User: The glycine cleavage system H protein carries its lipoyl group on a lysine at the tip of a hairpin. How does this antibody Fv meet that site?

Target: MNVPEGIKYTKEHEWCRKEEDGTVTIGITDHAQDALGDVVYVELPQVGEEYESGSELAEVESTKATAPVYSPVTGKVVAVNDQVESTPELVNRSPYDEGWLVRMEMSVPSQYSKLLTAESYRKHLEEEEEG

Starting heavy and light chains: VH: EVQLVESGGNLVQPGGSLRLSCEVSGFTLSSYSMSWVRQAPGQGLEWLSIIYSTGYASYAESVKDRFTISRPDSKNTLYLQMNSLRAEDTGTYFCARIQGRIRHGSGVWGQGTTVTVSS VL: DIQMTQSPSSLSASVGDRVTITCQASQDVHSKLNWYQQKPGKAPKLLIYGADTLQTGVSSKFSGSGSGTHFTLTISSLQPEDIATYYCQQLFWDSKSFGGGTKVEIK

This is the structural model for those sequences.
């Protein structure tokens, strides 16, 4: 499973990357897209909507099941990826690049530093396998 | 203002085919997930099929390979093509717009069209 | 396919009673559960989506709760207009299955 360094993760298998302008980009991990199977539909929020950390921000549906995507941070949606709405398989093919879902302006920036590092997320994945 | 109107229900012999239509108004059909649900006389609801805004379709095991949901781009009409009909397919067929949790679209149902499969 | 089991299959209660209907899933459906009301001869009407969120325009006497495999619909004060059959539906798995329904009547 690919777990890029230099970005943050949640235990619910979201990734969160802080951009140079201070916004964050959010998507699901390579592990999540692999476990989910072929993605056939993505429901994204509207720009301008506000979300609390831990609340459902987006929804990814596969041929098997529906996966909620929880917001890693509290903030306001500033962009969504229109390409994944028309081409949901981008979530499978490019989870950390073309398959991004939402960009947010954080209202509580300290929440970002509390997210998991790549190392901590890999340890989390190992613990889930051990059961 | 939002309306779904089903039509095409009829009496048909086992092994026959029917195409049901669901004409929509008050919204853009291709922007929503749409579903077919049926109800046998005196029985509960049975989900049959969904078509997502992406065009991907999924089916209940009981109708897989016999039924096809479709939504031609140039029409405001959802279809259910039903082939190889059986007596157990008898019932009222509803189309429904699926309530999205994140988007505040209301779940809307049509009034149904009746299919009878009998020799 | 995911089995959705509703209990009871029918009930009778008095006007003003608090009524609770349950829905049990054979596998985890998280919070992806809807409740519907269907009056005789009518199309179903959405009451609750996402297990606990009241649909716009629906009376607040209806409430939903639960997650995972066990869910409840509560009618806080039963009235004659609430005579109907109530259904749950899971939307987590691709089978999108309904429960068998609960018929609610007035004594």
């Amino acid at each position: 499973m690919n777990v890029p360094e230099g970005i943050k993760y949640t235990k619910e298998h979201e990734w969160c990357r802080k951009e140079e302008d201070g916004t964050v980009t959010i998507g699901i991990t390579d592990h999540a897209q692999d476990a989910l199977g072929d993605v056939v539909y993505v429901e994204l929020p509207q720009v301008g909507e506000e979300y609390e950390s831990g609340s459902e921000l987006a929804e990814v549906e596969s041929t098997k099941a529906t996966a909620p995507v929880y917001s890693p941070v509290t903030g306001k949606v500033v962009a969504v990826n229109d390409q994944v709405e028309s081409t949901p398989e981008l979530v499978n093919r490019s989870p950390y690049d073309e398959g991004w879902l939402v960009r947010m302006e954080m209202s509580v920036p300290s929440q970002y530093s509390k997210l998991l590092t790549a190392e901590s997320y890999r340890k989390h994945l190992e613990e889930e396998e051990e059961g | 203002e939002v309306q779904l109107v089903e039509s095409g229900g009829n009496l048909v012999q086992p092994g026959g085919s029917l195409r049901l239509s669901c004409e929509v108004s008050g919204f853009t059909l291709s922007s929503y997930s749409m579903s077919w649900v049926r109800q046998a006389p005196g029985q509960g609801l049975e989900w049959l099929s969904i078509i997502y805004s992406t065009g991907y379709a999924s089916y209940a095991e009981s109708v897989k390979d016999r039924f096809t949901i479709s939504r031609p781009d140039s029409k405001n009409t959802l279809y259910l093509q039903m082939n190889s009909l059986r007596a157990e397919d008898t019932g009222t067929y509803f189309c429904a717009r699926i309530q999205g949790r994140i988007r505040h679209g209301s779940g809307v149902w049509g009034q149904g069209t009746t299919v009878t499969v009998s020799s | 396919d995911i089995q959705m089991t509703q209990s009871p299959s029918s009930l009778s209660a008095s006007v003003g009673d608090r009524v609770t209907i349950t829905c049990q899933a054979s596998q985890d459906v998280h919070s992806k559960l809807n409740w519907y009301q269907q009056k005789p001869g009518k199309a179903p009407k959405l009451l609750i989506y996402g297990a606990d969120t009241l649909q716009t325009g629906v009376s607040s006497k209806f409430s939903g709760s639960g997650s995972g495999t066990h869910f409840t619909l509560t009618i806080s004060s039963l009235q004659p207009e609430d005579i109907a059959t109530y259904y749950c539906q899971q939307l987590f798995w691709d089978s999108k299955s309904f429960g068998g329904g609960t018929k609610v009547e007035i004594k």

Advisor: Every structure and binding effect here comes from computation, not measurement. Numbering runs sequentially along each chain.

The lysine, target K64, and its neighbours A65 and T66 meet light CDR-L3, largely through backbone hydrogen bonds. Heavy CDR-H2 covers target V40 and Y41, while heavy CDR-H3 lies along target E43. Arginines and lysines from both chains pair with target E56, E59, E61 and E85.

User: What does the first step, heavy I102Y, do?

Advisor: Predicted binding is greatly reduced. Heavy I102 nestles against target E43, P45, L57 and A58, its backbone hydrogen-bonded to E43. The tyrosine variant cannot be placed reliably, perhaps because the ring is too large. The starting design remains the parent, the best so far.

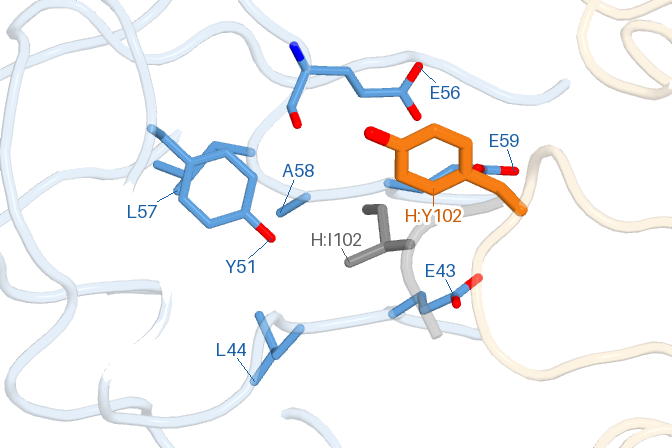
Heavy I102Y laid onto the parent's pose near target E43, L57 and A58, with the old side chain gray, the new one orange and target residues blue. The close-ups each come from a single predicted structure, whose polar contacts are dashed; the text follows the consensus of the predictions, so the two can differ.

User: And heavy S53F?

Advisor: It is a far poorer predicted binder. This CDR-H2 serine only grazes target Y41, and phenylalanine yields no dependable binding mode. Its bulk may displace the neighbouring loop residues.

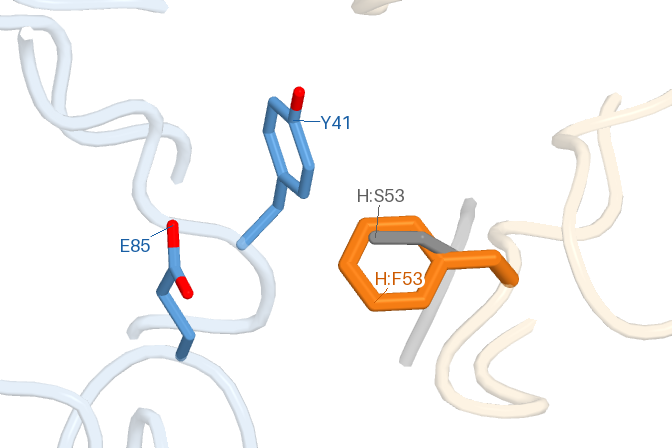
Heavy S53F beside target Y41 and E85.

User: What about heavy S53T?

Advisor: Computed binding goes down sharply, and the placement is again uncertain. Losing a faint contact with target Y41 would hardly explain that. Even an added methyl is costly, so the loop's shape may depend on serine, which stays.

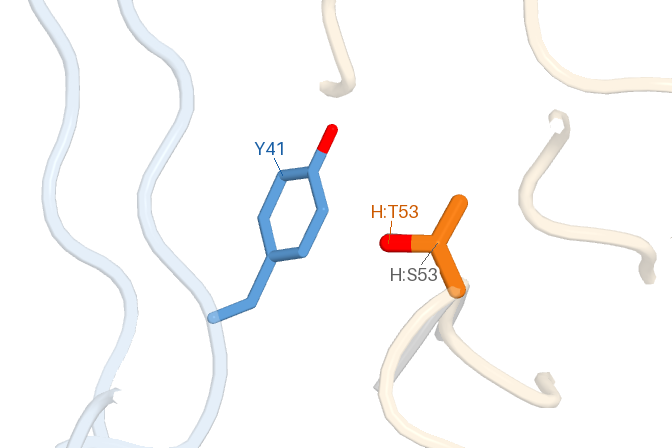
Heavy S53T beside target Y41.

User: How does heavy T54S with light K32F/D94E fare?

Advisor: It is expected to be a much weaker binder. In the parent, heavy T54 hydrogen-bonds to the target V40 backbone and touches Y41 and P88. Light K32 forms salt bridges with target E56 and E59, and light D94 pairs backbones with target K64. The variant has no trustworthy pose. Removing a positive charge between glutamates is a plausible cause, though not isolated.

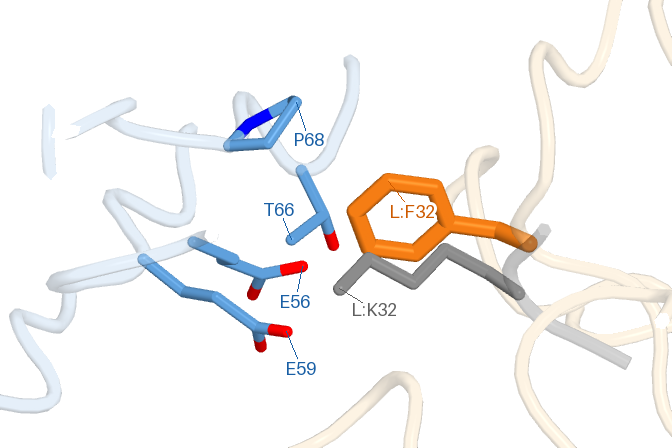
Light K32F among target E56, E59, T66 and P68.

User: And heavy I98G/I102L?

Advisor: The pair is far inferior by the score, with no settled pose. Heavy I98 has no lasting target contact, but glycine there could loosen the base of CDR-H3. Leucine branches differently from heavy I102 and may fit the patch around target L57 less well.

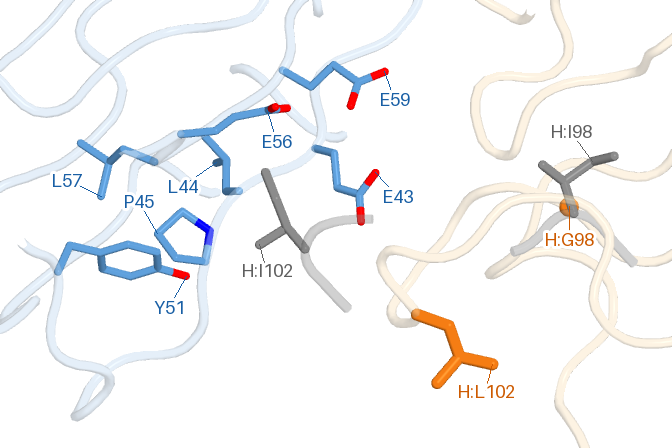
Heavy I98G/I102L laid onto the parent's pose near target E43, P45 and L57.

User: What happens with heavy Y52F and light F92L?

Advisor: Computed binding drops steeply, and the complex cannot be modelled with confidence. Heavy Y52 rests on target V40, Y41 and E61 and hydrogen-bonds to E61, whereas phenylalanine lacks the hydroxyl. Light F92 lies against target A65 and T66, and leucine removes its ring. Either loss could matter.

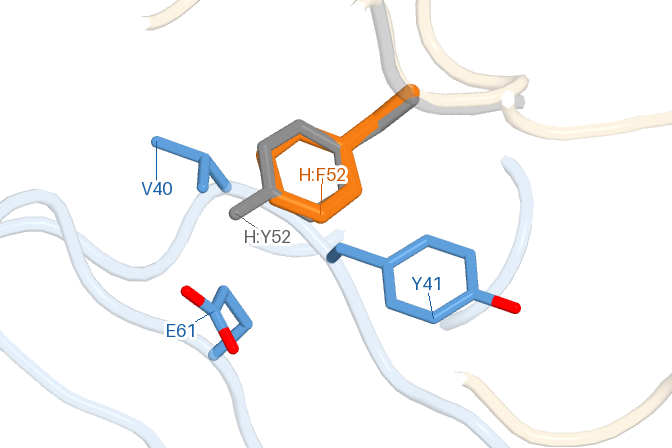
Heavy Y52F with target V40, Y41 and E61.

User: And heavy S33A/T54W with light L91E?

Advisor: This is a much poorer predicted binder, with no reliable placement. Heavy S33 only brushes target Y41. Tryptophan may crowd the spot where heavy T54 bonds to target V40. Replacing light L91, whose backbone bonds to target T66, also brings negative charge toward an acidic surface.

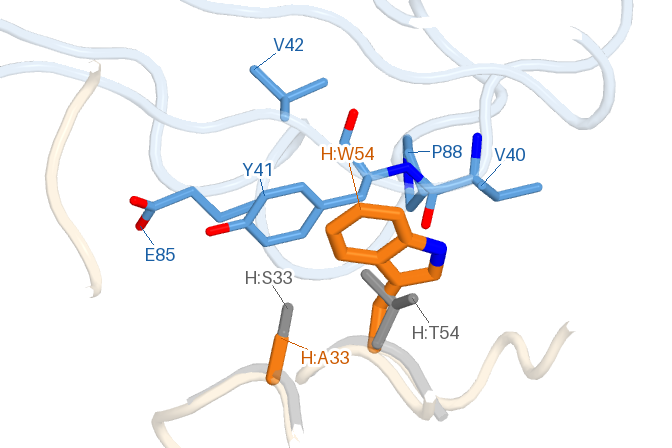
Heavy S33A/T54W laid onto the parent's pose near target V40, Y41 and P88.

User: What about light D94A?

Advisor: Predicted binding is improved, and this becomes the parent. Alanine keeps the main-chain hydrogen bond with target K64 and now also sits against that lysine. The aspartate made no salt bridge there, so shedding its charge probably costs little and may ease repulsion from the acidic target.

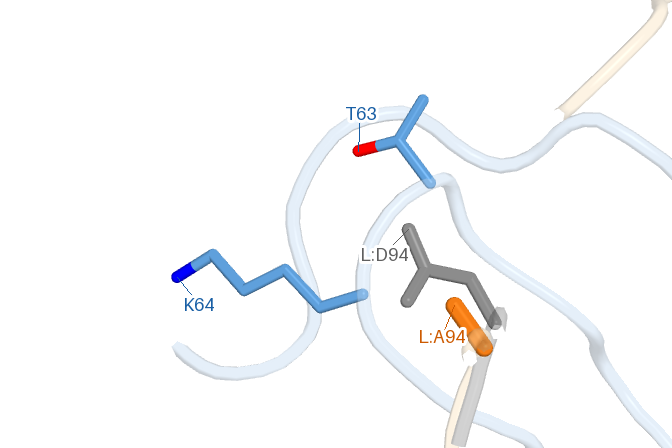
Light D94A beside target T63 and K64.

User: How about heavy T54E/R103W with light K32R?

Advisor: Computed binding goes far down, leaving no credible pose. Glutamate puts an acid where heavy T54 meets target V40 and P88. Tryptophan removes the charge of heavy R103 beside target E43. Arginine keeps the charge of light K32 but may suit target E56 and E59 less well. Their shares cannot be separated.

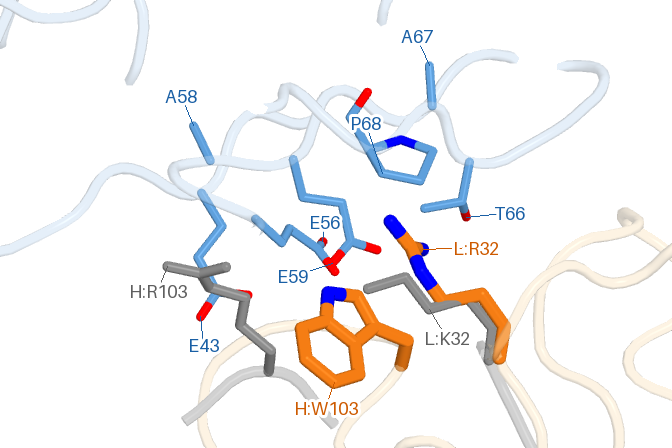
Heavy R103W and light K32R laid onto the parent's pose near target E43, E56 and E59.

User: And heavy S58M/G100R/H104K?

Advisor: This is expected to be a stronger binder, and all three edits carry forward. Heavy M58 reaches target T63, where serine had no stable contact. Heavy G100 only skimmed target E43, while R100 lies against target Y41 and forms salt bridges with E59 and E61. Heavy K104 gives up histidine's faint touch on target E43, and heavy R103 loses its backbone bond to that residue. Added positive charge plausibly helps, but no edit can be credited alone.

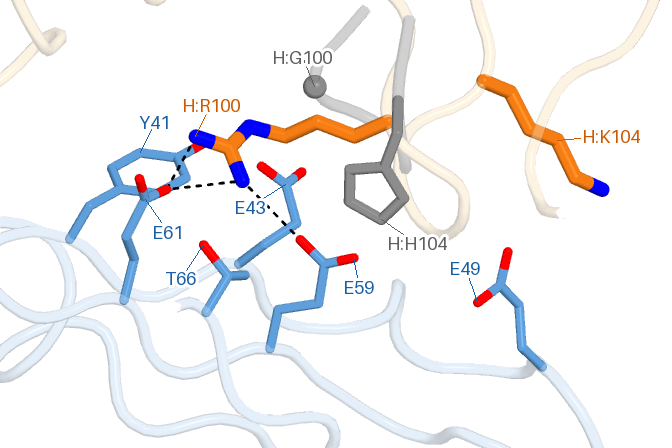
Heavy G100R/H104K near target Y41, E43, E59 and E61, with the old binder laid onto the new pose.

User: What does heavy Y56D/I102Y with light K32H do?

Advisor: Predicted binding is severely reduced. Heavy D56 keeps tyrosine's contact with target V40 but loses T63. Heavy Y102 trades packing against target E43 and A58 for a hydrogen bond to Y51. Light H32 touches target T66 instead of P68 and loses the bridges to E56 and E59, while heavy R101 loses its own to target E56. The new hydrogen bond apparently cannot repay these losses.

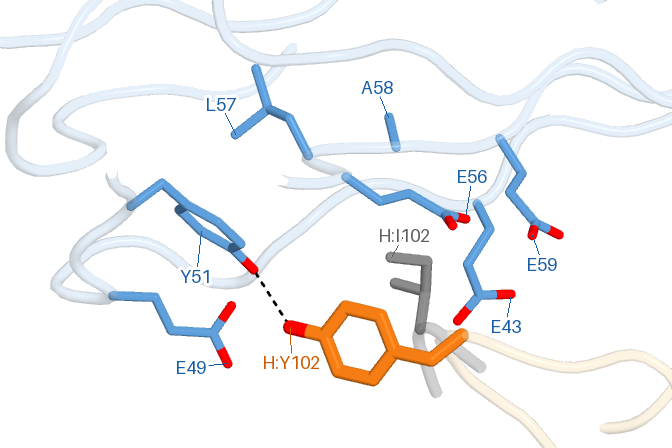
Heavy I102Y among target E43, Y51 and A58.

User: And heavy R101M?

Advisor: Predicted binding is essentially unchanged, so the parent keeps arginine. Methionine still leans on target E56 but cannot form the salt bridge, suggesting that this charge pair adds little beyond packing.

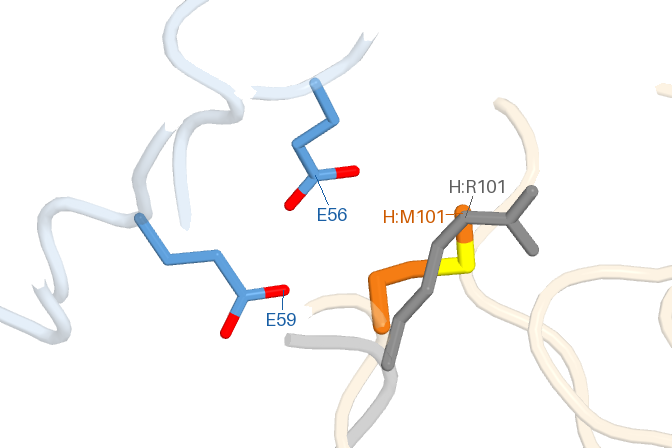
Heavy R101M beside target E56 and E59.

User: What about heavy S33N/T54N?

Advisor: It is a better predicted binder and becomes the parent. Heavy N33 settles against target Y41, which serine scarcely reached. Heavy N54 retains the bond to the target V40 backbone but leaves P88. Elsewhere, heavy R103 gains a hydrogen bond to the target L44 backbone and a salt bridge with E85, while heavy Y52 and Y56 lose contact with target V40 and T63, respectively. The benefit may come from either asparagine or from this wider shift.

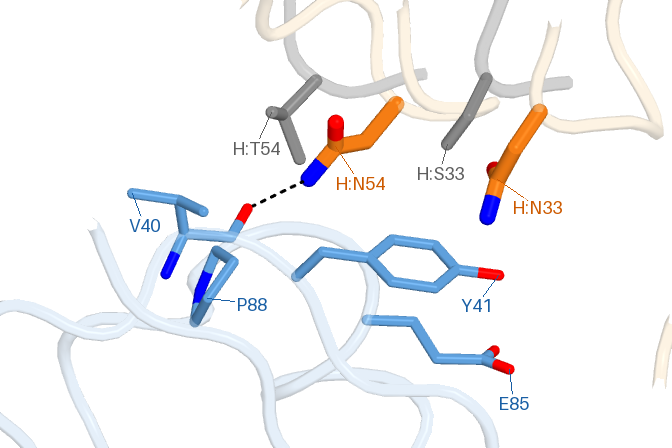
Heavy S33N/T54N with target V40, Y41, E85 and P88.

User: And heavy Y52R/I102Y with light K32N?

Advisor: Computed binding goes down heavily. Heavy R52 stays on target Y41 and turns the hydrogen bond with E61 into a salt bridge. However, heavy Y102 keeps only target E56 from isoleucine's broad footprint, and light N32 abandons target E56 and E59 to graze T66. Heavy R101 gains a backbone bond to target E43, but heavy N33 leaves target Y41 and light L91 loses its bond to target T66. The losses seem to dominate.

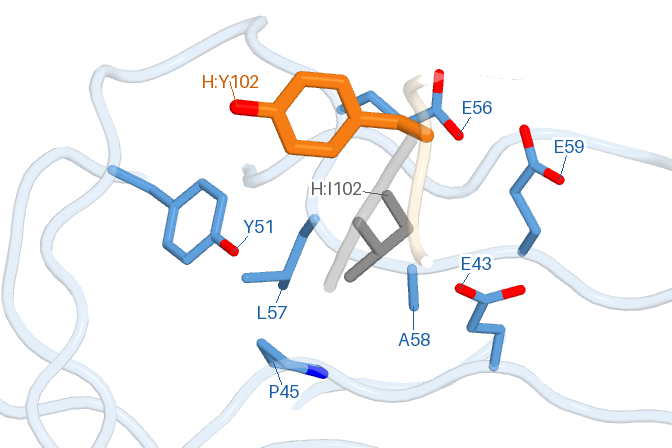
Heavy I102Y among target E43, P45, E56, L57 and A58.

User: Which design is best overall, and what does this target want?

Advisor: The best combines heavy S33N/T54N/S58M/G100R/H104K with light D94A: VH: EVQLVESGGNLVQPGGSLRLSCEVSGFTLSSYNMSWVRQAPGQGLEWLSIIYSNGYAMYAESVKDRFTISRPDSKNTLYLQMNSLRAEDTGTYFCARIQRRIRKGSGVWGQGTTVTVSS VL: DIQMTQSPSSLSASVGDRVTITCQASQDVHSKLNWYQQKPGKAPKLLIYGADTLQTGVSSKFSGSGSGTHFTLTISSLQPEDIATYYCQQLFWASKSFGGGTKVEIK

It is a far better predicted binder than the start, and its interface is modelled with confidence.

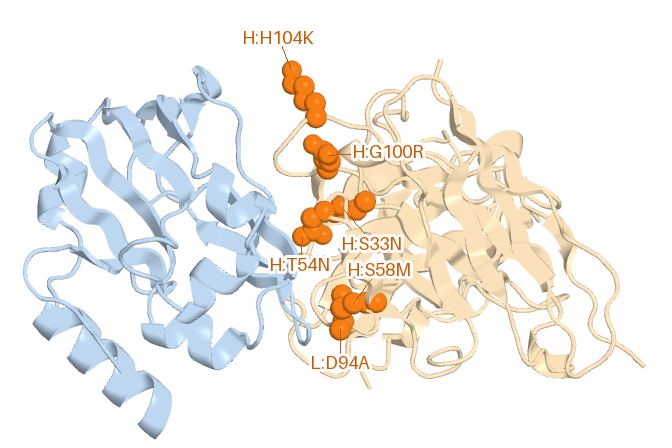
The final complex, with the target pale blue, the binder pale orange and side chains that differ from the start as orange spheres.

The predictions favor positive side chains facing the target's glutamates: light K32 at target E56 and E59, light K96 at target E61, and heavy R103 at target E85. The charge of heavy R101 appears dispensable, and heavy R100 ends up simply resting on target E43, so its earlier bridges may not be essential.

They also favor isoleucine at heavy 102 for packing, tyrosine at heavy 52 against target Y41 and E61, and compact polar residues at heavy 33 and 54 beside target Y41 and V40. Light CDR-L3 holds the target's lysine hairpin through backbone bonds, with aromatics at light 92 and 93 and a small, neutral residue at light 94.

The clearest things to avoid are tyrosine at heavy 102 and enlarging heavy S53. Replacing light K32 or adding acidic residues also accompanies much weaker predicted binding, though only ever alongside other edits.